A nanobody against a bacterial YlxR domain-containing protein

The nanobody covers a helix near the C-terminus of the YlxR domain-containing protein, along with a neighbouring strand and the loops at either end of that helix. This surface mixes acidic and hydrophobic side chains.

Target sequence: MRIQEVVLIVKTKKVPQRSCVGCGLKTDKKSLVRIVKTPNGEIILDRTGKQPGRGVYICSKGECLTAAIKKKAIERALSCKISDDILVELNCAINDKNDQ

Starting binder: QLQLVESGGGLVQAGGSLRLSCTASGFSYYMGWFRQGPGKEREFVASIGRASGITYYADSVKGRFTISRDNAKNTLYLQMNSLKSEDTAVYYCAARRGLPLGPPRLPPDYPYWGKGTRVTVSS

Co-folded model of the target and the binder:
Amino acid sequence: MRIQEVVLIVKTKKVPQRSCVGCGLKTDKKSLVRIVKTPNGEIILDRTGKQPGRGVYICSKGECLTAAIKKKAIERALSCKISDDILVELNCAINDKNDQ
Amino acid sequence: QLQLVESGGGLVQAGGSLRLSCTASGFSYYMGWFRQGPGKEREFVASIGRASGITYYADSVKGRFTISRDNAKNTLYLQMNSLKSEDTAVYYCAARRGLPLGPPRLPPDYPYWGKGTRVTVSS
């Protein structure tokens, strides 16, 4: 069926793309971890995409978070100042498989 | 929503040791201990970050108390050594689900609290 070929094309990925603020890689947002500033002003790693608030995206690699921290990309994007101790906690958390 | 249950309080002689536990019903980035002595305000004792394991202590307890956590069990501990009569207080477990912008050291920095466990140090 002619429509079957069109339906197959339409069913290709429609996932929005985002850029990693650490390395600049543009890819499907499903492949990235979201760092969110919640309405209460807290910073969390949002692996589900369901947390409310402003967010930035990053590869799930510690080196990407380290690069983002060095160039203050997270603080700029979230319009906040984050102390060094909290940035260390965030950097450690990016690879924590028990972060739920 | 997040529930915290302390245990391990009791009566102990000065110079002795006691270990407090706090079981949390879920995830938190920061957990800490506070205490309230007779006629005093609730004061910070210690805190610990989930992933980094970075600890912070009040000056009055440094070298005597050790905070730790078991993330698989959602359980917070406070090992209290070389206890003094001034350590007598109700000890409260506190937690914060998200990361604050700076290290949380004050009661308003923690949204969730246990009911407390009483520690009495006799001289």

Residues are numbered sequentially along each chain, not by an antibody scheme. All structures and binding changes here are computed, and none has been confirmed by measurement. Each variant is compared with the parent, the best design so far.

1. Problem: Does R96K weaken or strengthen the binder's grip? Solution: Neither; the predicted grip is essentially unchanged. Lysine keeps arginine's packing and salt bridge with target Glu42, suggesting that either positive side chain serves. Binder Tyr29 loses its hydrogen bond to target Asp99. The parent stays.

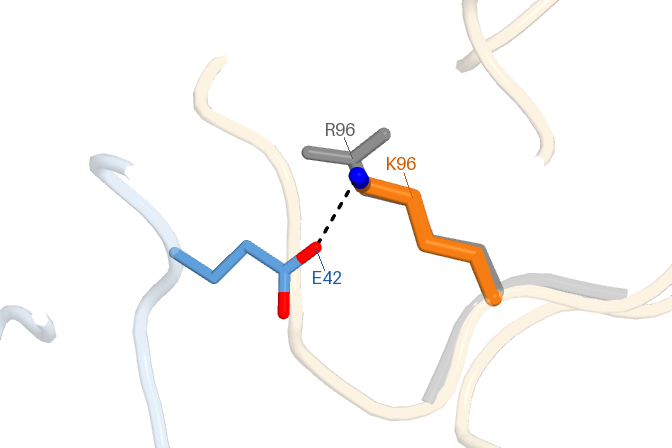
R96K beside target Glu42, with the old side chain gray, the new one orange and the target blue. Each close-up shows one of several predicted models, with close polar atoms joined by dashes; a bond that most other predictions lack is treated as absent in the text.

2. Problem: Is binding better after I54W, or not? Solution: It is predicted to be far worse. Binder Ile54 rests against target Val88, whereas the variant cannot be placed reliably. Tryptophan may be too bulky here, and isoleucine stays.

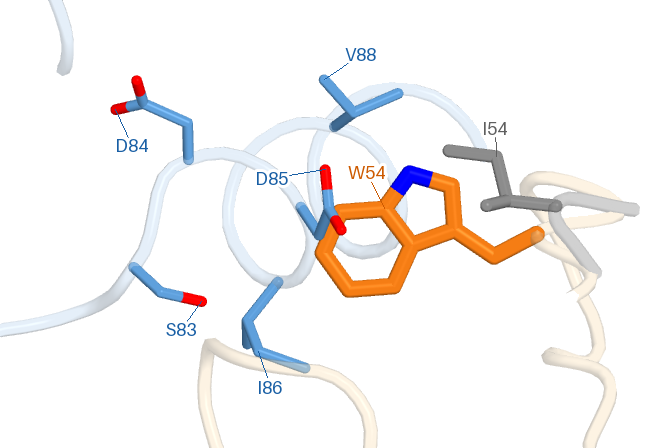
I54W laid onto the parent's pose, near target Asp85, Ile86 and Val88.

3. Problem: What outcome would you anticipate from A51F? Solution: A predicted improvement. Alanine touches target Cys92 and Ala93, and its backbone hydrogen-bonds to Glu89. Phenylalanine keeps all this and adds packing against target Glu89, Asp96 and Asp99. The wider coverage probably outweighs the contacts lost by binder Phe27, Tyr29 and Pro103. This variant becomes the parent.

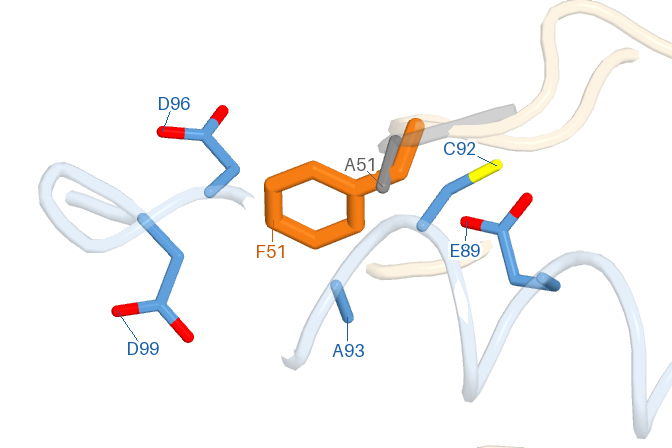
A51F with target Glu89, Cys92, Ala93, Asp96 and Asp99.

4. Problem: If I introduce G49K, does binding go down? Solution: Yes, predicted binding drops sharply. Binder Gly49 only grazes target Glu89, and lysine yields no dependable binding arrangement. Despite the attractive charge nearby, there may be no room for a long side chain. Glycine stays.

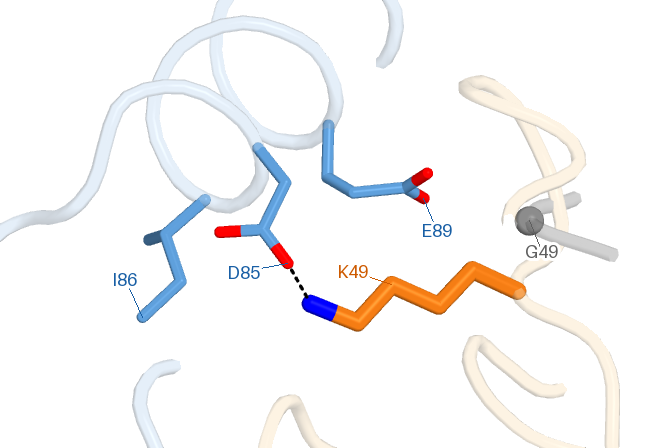
G49K with target Asp85, Ile86 and Glu89.

5. Problem: True or false: G102K would boost affinity. Solution: True, predicted affinity goes up. Both residues merely brush target Ser83 and Ile86, so direct contacts do not explain it. The effect may be indirect: binder Arg50 gains a salt bridge with target Asp99 and binder Pro103 meets target Ile86, although binder Tyr56 loses its packing against target Asp85. The parent is now A51F/G102K.

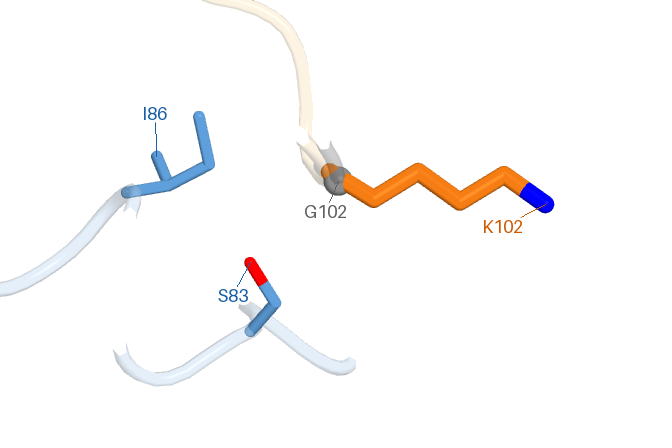
G102K with target Ser83 and Ile86.

6. Problem: Is Y29L a gain-of-affinity mutation? Solution: No, it reduces predicted affinity. Binder Tyr29 lies against target Glu89, which leucine hardly reaches, though that loss alone need not be the cause. Tyrosine stays.

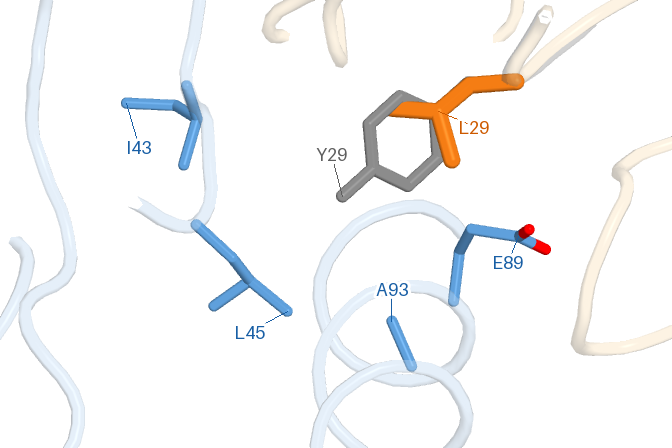
Y29L with target Ile43, Leu45, Glu89 and Ala93.

7. Problem: Does G98T weaken or strengthen the grip? Solution: Neither, by prediction. Glycine scarcely meets target Glu42, while threonine packs against it and forms a hydrogen bond. Binder Arg96 loses its own packing there, perhaps cancelling the gain. The parent stays.

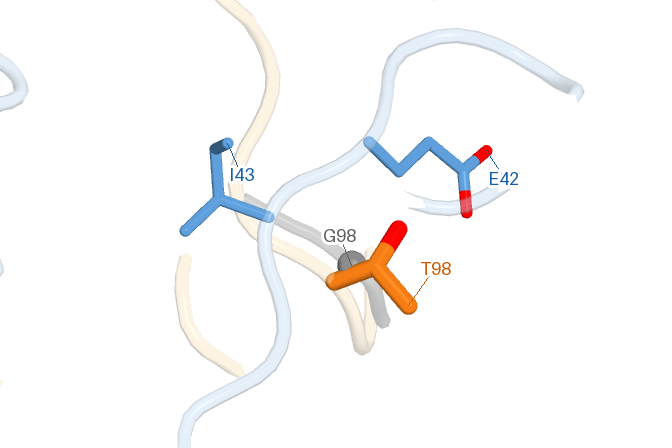
G98T with target Glu42 and Ile43.

8. Problem: Is binding better after F51V, or not? Solution: Modelled binding is worse. Valine retains target Cys92, Ala93 and Asp96 but loses the ring's packing against Glu89 and Asp99. Among other shifts, binder Arg50 loses its salt bridge. As with alanine, shorter reach seems to be the drawback. Phenylalanine stays.

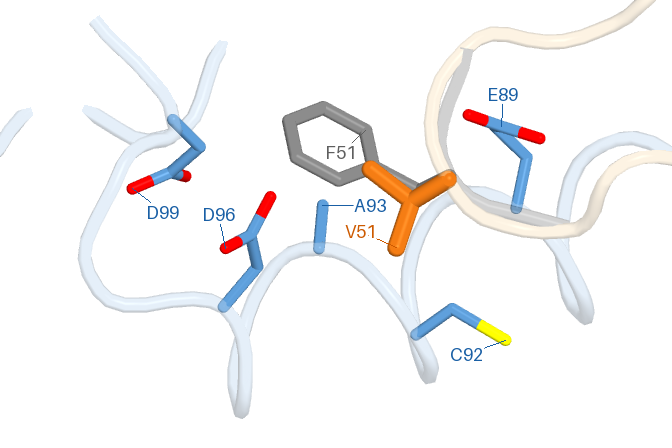
F51V with target Glu89, Cys92, Ala93, Asp96 and Asp99.

9. Problem: If you tried L99F, what would you anticipate? Solution: A decline in predicted binding. Binder Leu99 sits among target Ile43, Ile86, Glu89 and Leu90, pairing its backbone with that of Ile43. Phenylalanine keeps these contacts and adds target Leu45 and Ala93, but may crowd the space between strand and helix. Leucine stays.

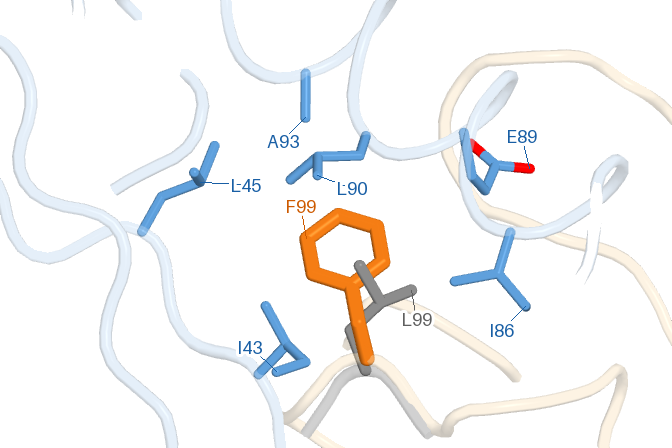
L99F with target Ile43, Leu45, Ile86, Glu89, Leu90 and Ala93.

10. Problem: If I introduce F27Y, does binding go down? Solution: Yes, it is predicted to drop. Tyrosine keeps phenylalanine's contact with target Asp99, adds a hydrogen bond to it and reaches Gln100. However, binder Arg50 loses its salt bridge to that aspartate, possibly through competition, and binder Tyr29 leaves target Glu89. The parent stays.

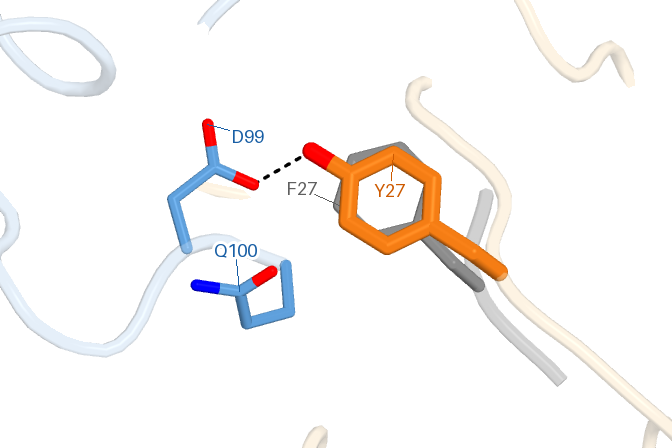
F27Y with target Asp99 and Gln100.

11. Problem: True or false: S52N would boost affinity. Solution: False; computed affinity goes down. Asparagine preserves serine's packing and hydrogen bonds with target Glu89 and adds a bond to the backbone of target Asp85. These contacts do not explain the decline. Serine stays.

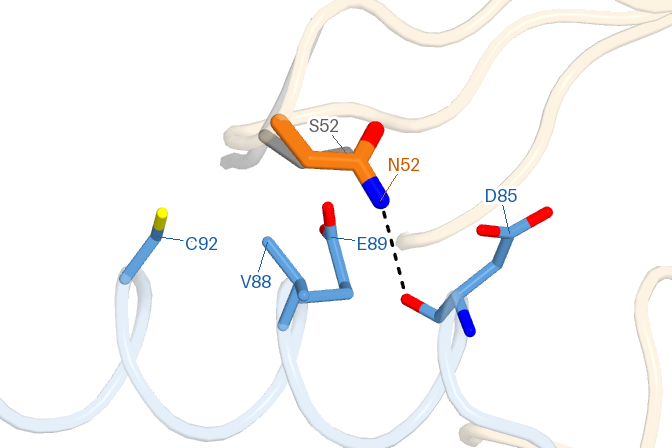
S52N with target Asp85, Val88, Glu89 and Cys92.

12. Problem: Is L101I a gain-of-affinity mutation? Solution: No, predicted affinity is about the same. Isoleucine still touches target Ile43, exchanges Cys80 for Ile82 and keeps one of two hydrogen bonds to Ser83, the one between backbones. Binder Arg50 loses its salt bridge, which suggests that bridge is dispensable. The parent stays.

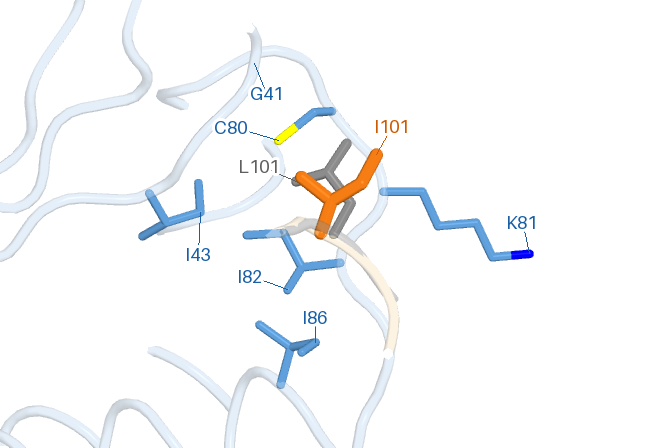
L101I with target Ile43, Cys80 and Ile82.

13. Problem: Does P103N weaken or strengthen the grip? Solution: It greatly weakens the predicted grip. Proline leans on target Ile86, whereas asparagine finds no lasting partner, and binder Tyr29 loses its packing against target Glu89. A polar side chain may suit this spot poorly. Proline stays.

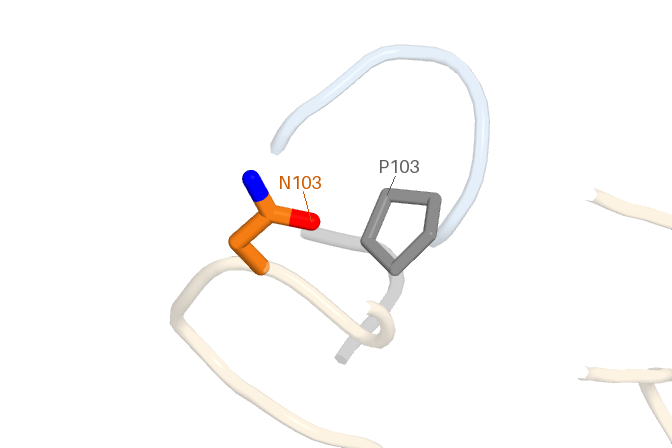
P103N, with the parent laid onto the variant's pose.

14. Problem: Is binding better after S52W, or not? Solution: It is predicted to be worse. Tryptophan reaches target Val88 and Cys92 but gives up serine's side-chain hydrogen bond and packing with Glu89. Binder Tyr29, Phe51 and Leu99 also stop packing against that glutamate, though binder Tyr30 starts. Since asparagine also fares worse, small size probably matters. Serine stays.

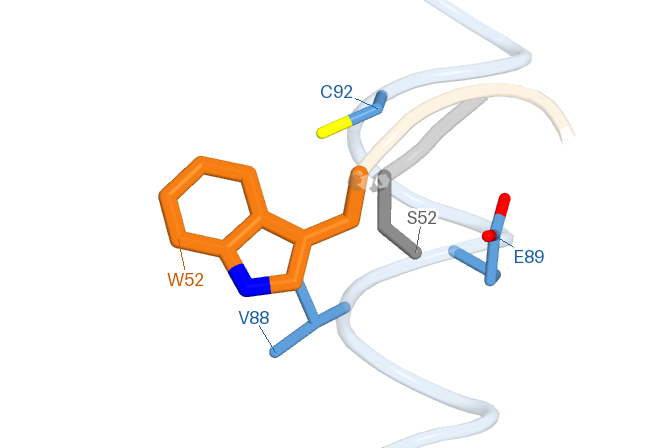
S52W with target Val88, Glu89 and Cys92.

15. Problem: What would you anticipate from Y29N? Solution: Essentially no change in predicted binding. Like leucine, asparagine loses most of tyrosine's contact with target Glu89. That contact therefore seems optional, and leucine's decline remains unexplained. The parent stays.

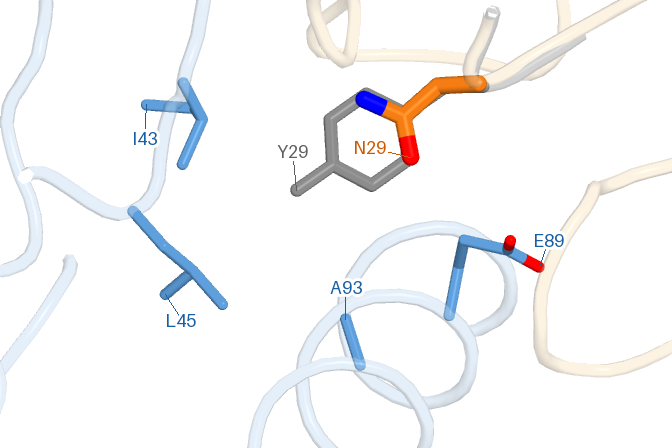
Y29N with target Ile43, Leu45, Glu89 and Ala93.

16. Problem: If I introduce P103L, does binding go down? Solution: No, predicted binding holds steady. Leucine rests against target Asp85 instead of Ile86. Binder Tyr30 and Tyr56 gain packing, while Arg96 loses some and Arg50 loses its salt bridge. Set beside asparagine, this suggests that nonpolar contact matters more than the proline ring. The parent stays.

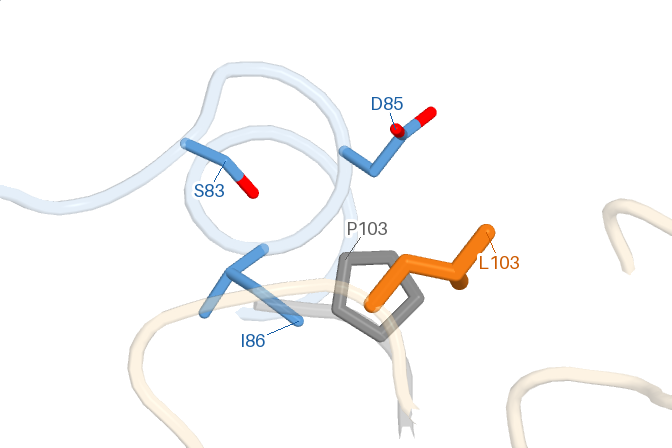
P103L with target Ser83, Asp85 and Ile86.

The best design is A51F/G102K. It is predicted to bind far better than the starting nanobody, with moderate confidence in the modelled interface.

Final binder: QLQLVESGGGLVQAGGSLRLSCTASGFSYYMGWFRQGPGKEREFVASIGRFSGITYYADSVKGRFTISRDNAKNTLYLQMNSLKSEDTAVYYCAARRGLPLKPPRLPPDYPYWGKGTRVTVSS

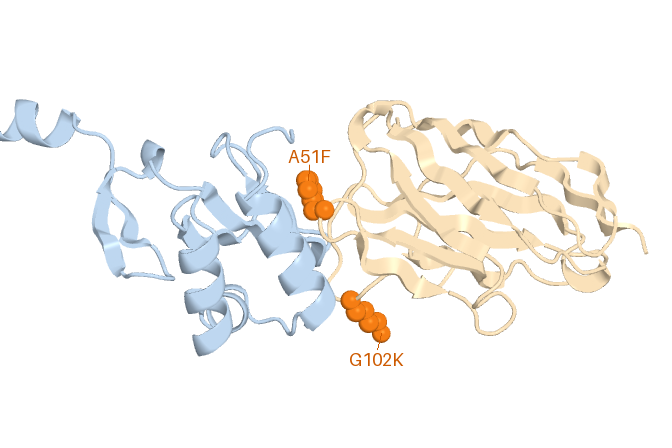
The final complex, with the target pale blue, the binder pale orange and the A51F/G102K side chains as orange spheres.

The predictions favor a binder that surrounds target Glu89 and covers the hydrophobic surface beside it. On the binder, the backbones of residues 50 to 52 hydrogen-bond to that glutamate, with a broad aromatic side chain preferred at 51 and a small serine at 52. Leucine at 99 and leucine or isoleucine at 101 combine hydrophobic packing with backbone pairing. Position 103 does best with nonpolar proline or leucine, and either arginine or lysine at 96 pairs with target Glu42. Lysine is favored over glycine at 102, despite little direct contact.

The predictions argue most strongly against lysine at binder position 49, tryptophan at 54 and asparagine at 103. They also disfavor shrinking residue 51, enlarging 52 or 99, and placing tyrosine at 27 or leucine at 29. Several of these mutations add contacts, so a new contact should be weighed against the room it needs and the interactions it may displace.